# A helical minibinder on the rhodanese-domain surface

The target is a rhodanese domain-containing protein from Candidatus Marsarchaeota, and the chain used here may be only one domain of it. Rhodanese domains are best known for sulfur-transfer chemistry.

Target sequence: MSTFEEVDPNFVRQKLNDPEFQIVDVRTPLEYQRYHIPGSILIPLQYIFDLVDLLDNGKKIIFVCEHGNRSAVACLQLSHLFKAAYNMSGGMQAWLKRGYEVEQGFDEKAYLWIKHLEKRGYVTGS

The binder is a 64-residue minibinder.

Starting design: SRERLVQIILREMVHEMQDLGFSQEQIDEFIEKFKEIAEKFSGSDEEMVLALMVWSTKFIEENQ

The site is a mostly helical surface. It comprises the target's Thr28–Arg34 stretch, Gln46 and Tyr47, Phe106, the helical face from Glu108 to Glu118, and the tail from Gly121 to Gly125. Binder helix 1 runs along Glu118, Ile114 and Pro29, while helix 3 covers Tyr111, Phe106 and Leu30. Structures and outcomes alike are computed, judged from modelled complexes and how favorable their interfaces look; nothing here is measured, and whether any design binds is unknown.

## Helix 3 beside Tyr111 and Lys115

The first variant puts leucine in place of Glu46, on binder helix 3. It scores below the parent sequence, which stays in use. Glu46 forms a salt bridge with target Lys115 and a hydrogen bond to Tyr111, though it also sits near the like-charged Glu108. Leucine keeps only the contact with Tyr111. The likely cost is the lost charge pairing with Lys115.

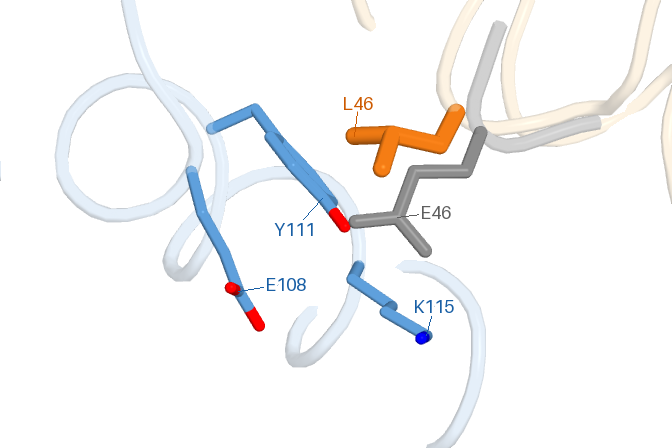
Leucine in place of binder Glu46 (old side chain gray, new one orange), with target Glu108, Tyr111 and Lys115 in blue. In every panel, a dashed line is a polar contact in that particular model; a bond that most other predictions lack is treated as absent in the text.

The next variant places aspartate at the same position, in place of Glu46. This change is computed to be favorable, and it is carried forward. Aspartate keeps the salt bridge with Lys115 and still touches Tyr111, although the hydrogen bond to Tyr111 is no longer seen. The close approach to Glu108 also disappears from the model. A shorter acid may therefore keep the useful attraction with less repulsion.

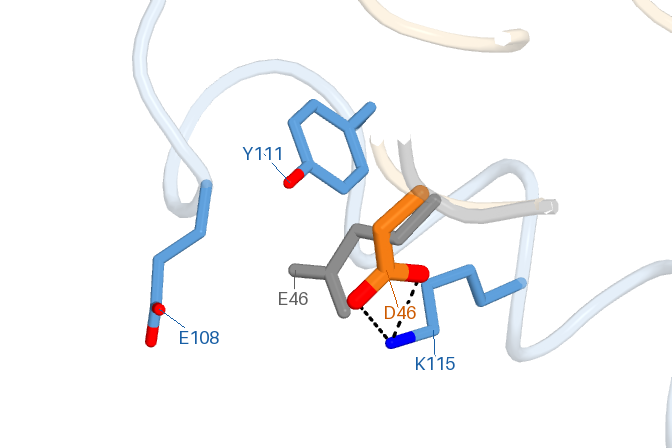
Aspartate in place of binder Glu46, with target Glu108, Tyr111 and Lys115.

## Helix 1 from Glu118 to Trp113

Three changes on helix 1 come together here: tyrosine in place of Arg4, leucine in place of Glu12 and phenylalanine in place of Met13. The variant scores far below the parent sequence and is dropped. In the parent, Arg4 pairs with target Glu118 and hydrogen-bonds to the backbone of Tyr122, Glu12 hydrogen-bonds to Gln46 and Tyr47, and Met13 rests against Pro29. The new complex is modelled too uncertainly to compare contacts, so no single change can be blamed.

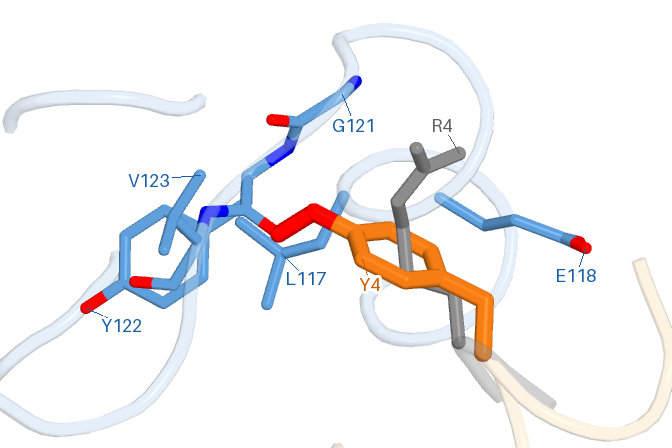
Tyrosine in place of binder Arg4, with target Leu117, Glu118, Gly121, Tyr122 and Val123.

Phenylalanine in place of Glu12, tested alone, scores level with the parent sequence and is not adopted. Glu12 touches Pro29 and Trp113 and hydrogen-bonds to Gln46 and Tyr47. Phenylalanine gives up those hydrogen bonds but adds contacts with Pro44 and Tyr47. More nonpolar and aromatic contact may roughly offset the lost polar ones.

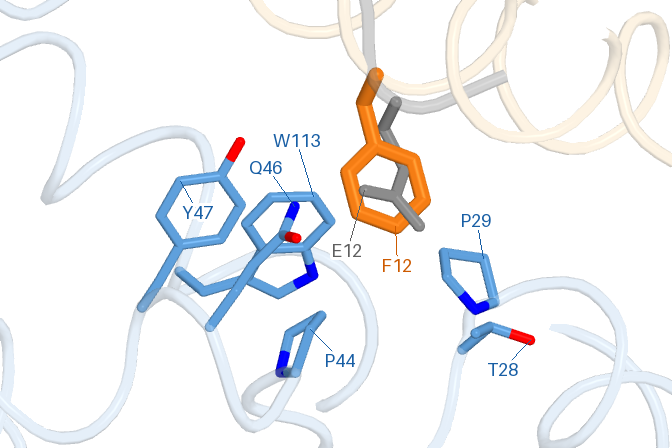
Phenylalanine in place of binder Glu12, with target Thr28, Pro29, Pro44, Gln46, Tyr47 and Trp113.

Histidine in place of Arg11, farther toward the target's tail, is predicted to weaken binding, and the parent sequence stands. Both side chains touch Thr124, but only arginine hydrogen-bonds to Tyr122. Losing that polar contact is a plausible reason for the drop.

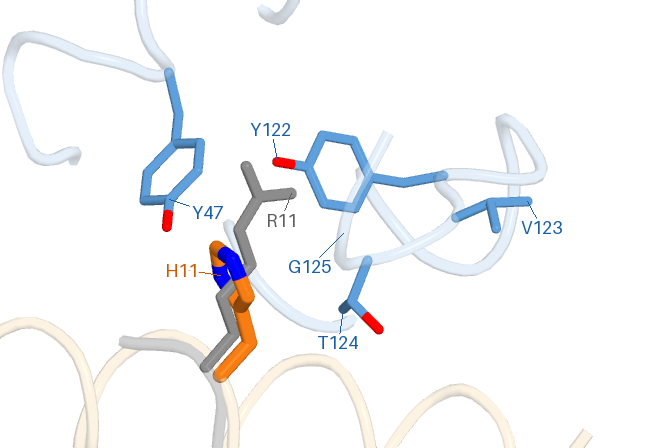
Histidine in place of binder Arg11, with target Tyr47, Tyr122, Val123, Thr124 and Gly125.

Another variant combines histidine in place of Arg4, aspartate in place of Glu16 and tryptophan in place of Asp46. It scores far below the parent sequence and is set aside. The changes remove Arg4 from its place by Glu118, Glu16 from its hydrogen bonds to Thr28 and the backbone of Leu30, and Asp46 from its salt bridge with Lys115. The replacements have no reliable modelled position, so their separate effects remain unknown.

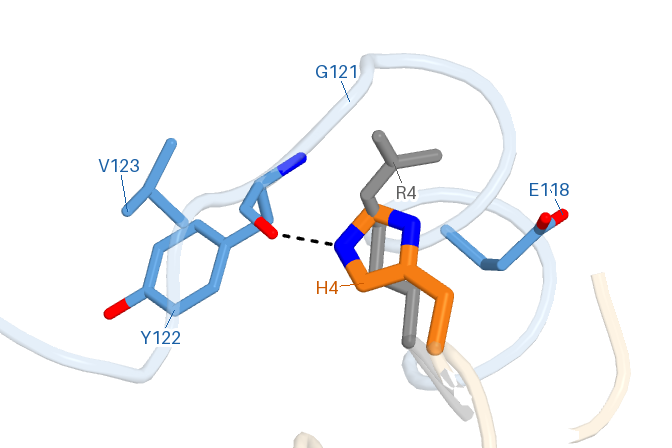
Histidine in place of binder Arg4, with target Glu118, Gly121, Tyr122 and Val123.

## Position 49 and the ends of helix 1

Isoleucine in place of Val49, on helix 3, is predicted to strengthen binding and joins the parent sequence. Valine touches only Tyr111, whereas isoleucine reaches Lys115 as well. The slightly larger nonpolar side chain probably covers more of this patch.

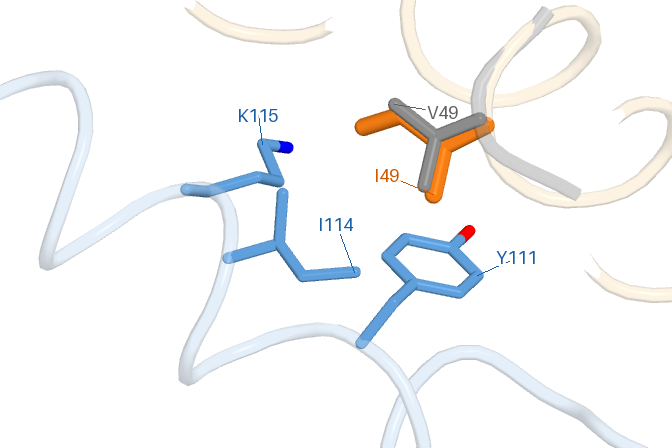
Isoleucine in place of binder Val49, with target Tyr111, Ile114 and Lys115.

The next variant carries aspartate in place of Ser1, methionine in place of Arg4 and alanine in place of Glu12. It scores below the parent sequence and is not kept. Position 1 still uses its own backbone to hydrogen-bond to Glu118. Methionine keeps contact with Glu118 and Gly121 but loses arginine's salt bridge and hydrogen bond, and alanine loses the hydrogen bonds to Gln46 and Tyr47. Reduced polar pairing may contribute, but the three changes cannot be separated.

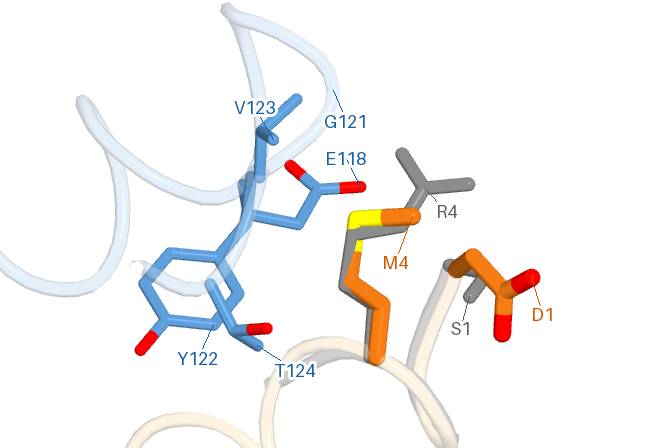
Methionine in place of binder Arg4 and aspartate in place of Ser1, with target Glu118, Gly121, Tyr122, Val123 and Thr124.

Valine in place of Ile8, in the middle of the helix 1 contact, is computed to be unfavorable, so isoleucine remains. Ile8 lies against Ile114, Leu117 and Glu118; valine keeps the first two and loses Glu118. The smaller side chain probably fills this spot less well.

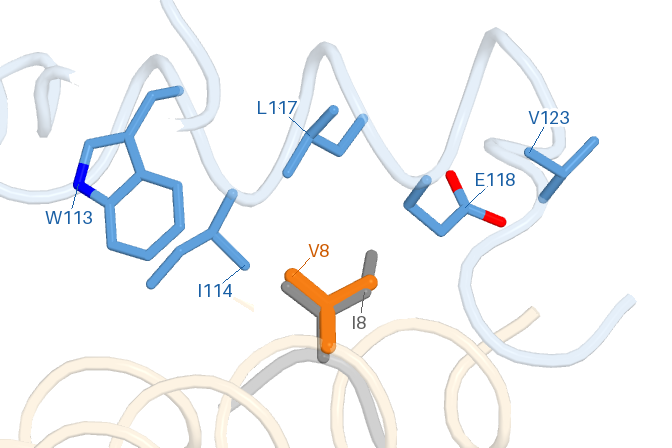
Valine in place of binder Ile8, with target Trp113, Ile114, Leu117, Glu118 and Val123.

## Helix 3 around Phe106 and Leu30

Threonine in place of Val54 makes no clear difference to the score, and the parent sequence is retained. Either side chain only grazes Phe106. With so little contact at stake, exchanging a nonpolar group for a polar one of similar size appears to matter little.

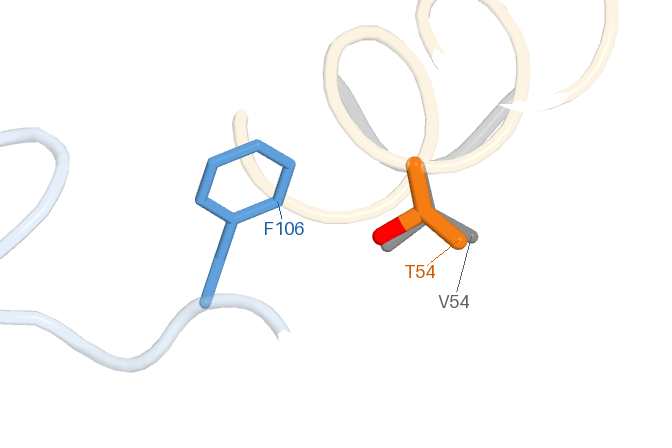
Threonine in place of binder Val54, with target Phe106.

Valine in place of Thr57 also scores about even with the parent sequence and is not adopted. Both residues touch Leu30, Gln33 and Phe106. Their similar size probably explains why the same contacts survive the loss of a hydroxyl group.

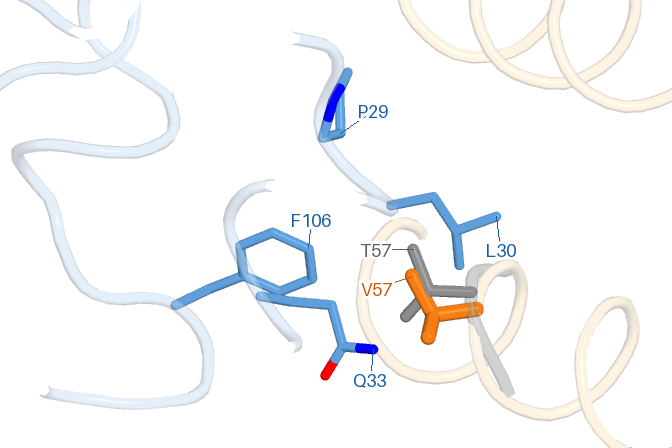
Valine in place of binder Thr57, with target Pro29, Leu30, Gln33 and Phe106.

Isoleucine in place of Val54 brings no clear gain or loss either, and valine stays. The larger side chain still has only marginal contact with Phe106, so added bulk seems to find little to cover here.

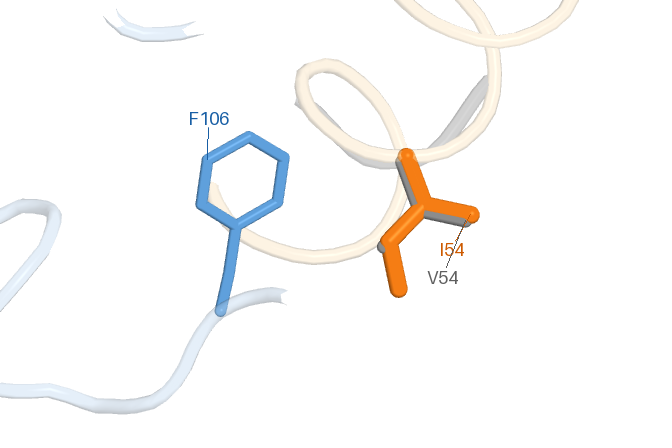
Isoleucine in place of binder Val54, with target Phe106.

The following variant joins histidine in place of Arg11, glutamine in place of His15 and valine in place of Thr57. Its score is practically unchanged, and the parent sequence is kept. In this parent Arg11 has only slight contact with Tyr122 and Val123, while histidine touches Thr124. Position 15 has little contact before the change and no stable one after it, and valine at 57 repeats threonine's contacts. The combined result does not show whether small effects cancel.

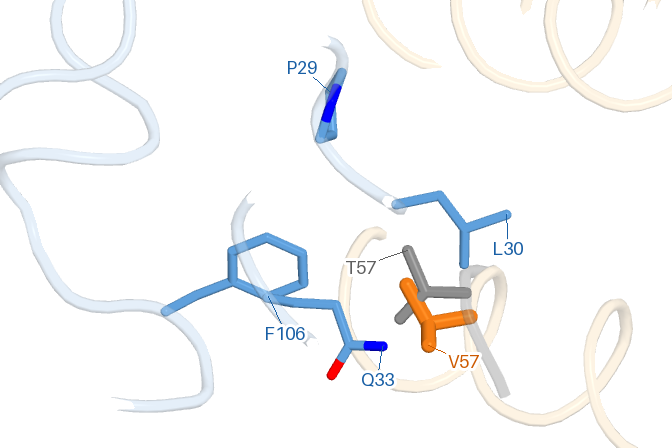
Valine in place of binder Thr57, with target Pro29, Leu30, Gln33 and Phe106.

## Away from the contact, and back to both helices

Isoleucine in place of Gln7, on helix 1, scores the same as the parent sequence, within the doubt of the prediction, and is not carried forward. Neither side chain makes a stable contact with the target, which fits the flat result.

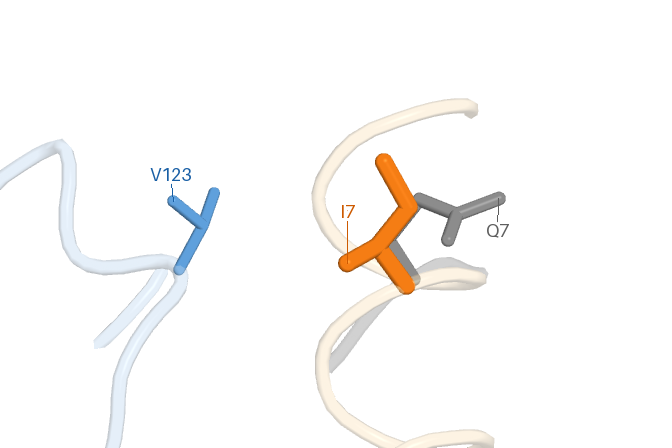
Isoleucine in place of binder Gln7, with target Val123.

A further variant combines leucine in place of Glu16, valine in place of Met53 and threonine in place of Val54. It falls far below the parent sequence and is rejected. Glu16 normally hydrogen-bonds to Thr28 and the backbone of Leu30, and Met53 touches Phe106, Tyr111 and Ile114. Threonine at 54 is neutral alone, so suspicion falls on the other two changes, but the uncertain model cannot divide the loss between them.

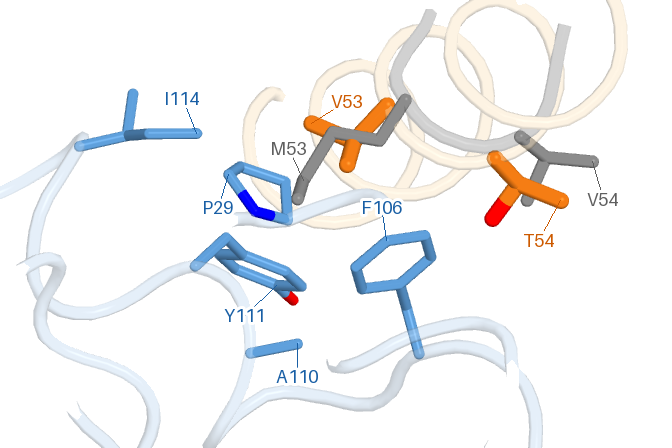
Valine in place of binder Met53 and threonine in place of Val54, with target Pro29, Phe106, Ala110, Tyr111 and Ile114.

Next come histidine in place of Arg11, glutamine in place of Glu12 and threonine in place of Val54. Together they score above the parent sequence, and all three are carried forward. Histidine touches Thr124. Glutamine keeps contact with Pro29 and Trp113 but shows no hydrogen bonds to Gln46 or Tyr47, and position 54 still only grazes Phe106. The listed contacts do not explain the gain. Glutamine is the one change not tested elsewhere, yet its own effect is not isolated.

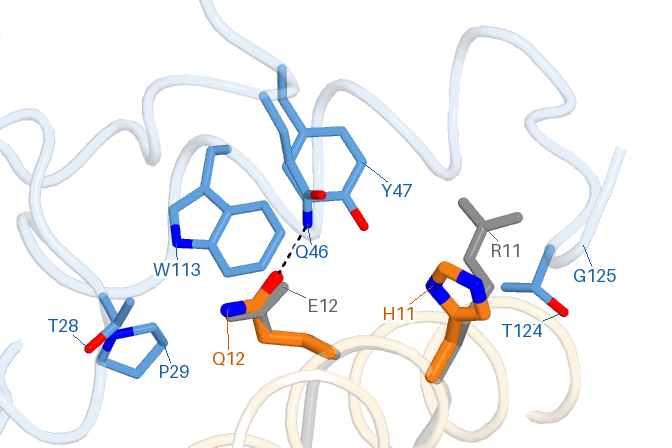
Glutamine in place of binder Glu12 and histidine in place of Arg11, with target Thr28, Pro29, Gln46, Tyr47, Trp113, Thr124 and Gly125.

Another combination has tryptophan in place of His15, glycine in place of Ile49 and leucine in place of Glu61. It is predicted to weaken binding severely, and the parent sequence stands. Tryptophan finds no stable contact, and glycine leaves only a trace of the contact with Tyr111, Ile114 and Lys115. Leucine touches Leu30 and Arg34 but loses glutamate's salt bridge with Arg34 and hydrogen bond to Gln33. Lost nonpolar cover and lost charge pairing may both contribute; their shares are unknown.

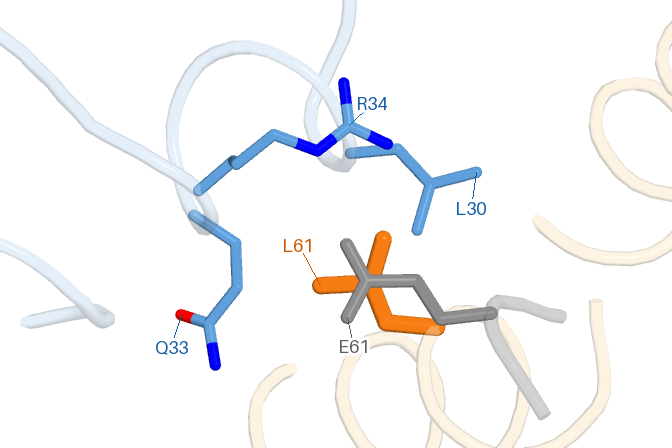
Leucine in place of binder Glu61, with target Leu30, Gln33 and Arg34.

## The best-scoring sequence

The best design is the parent sequence left standing, with Asp46, Ile49, His11, Gln12 and Thr54 as its changes from the start. It scores far above the starting design, and its modelled interface is confident.

Best design: SRERLVQIILHQMVHEMQDLGFSQEQIDEFIEKFKEIAEKFSGSDDEMILALMTWSTKFIEENQ

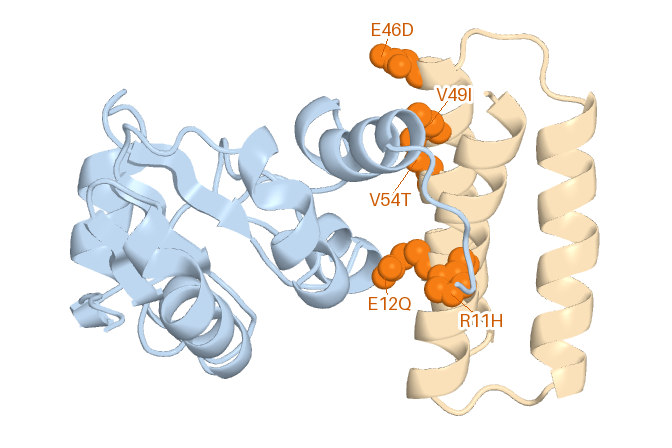
The whole final complex, with the target in pale blue, the binder in pale orange and the side chains that differ from the start as orange spheres.

## What this target wants from a binder

The predictions favor a short acid at position 46, facing Lys115. Aspartate outscores glutamate there and leucine falls short, though Glu108 lies close enough that some repulsion may remain. Beside it, position 49 favors isoleucine over valine against Tyr111 and Lys115. On helix 1, position 8 likewise favors isoleucine over valine.

Arg4 and Glu61 offer charges that match Glu118 and Arg34. Keeping them is prudent, as is keeping Glu16 and Met53, but these four are replaced only in combinations that lose, so their individual worth is unproven.

Position 12 is more permissive: phenylalanine matches glutamate, and glutamine belongs to a winning set. Histidine at 11 loses alone in an earlier parent but is acceptable in later combinations, so its value depends on context or remains uncertain. Positions 7, 54 and 57 tolerate the single changes tried and offer little leverage. What the predictions advise against is trading the acid at 46 for a nonpolar side chain, or trimming the isoleucines at 8 and, less certainly, 49.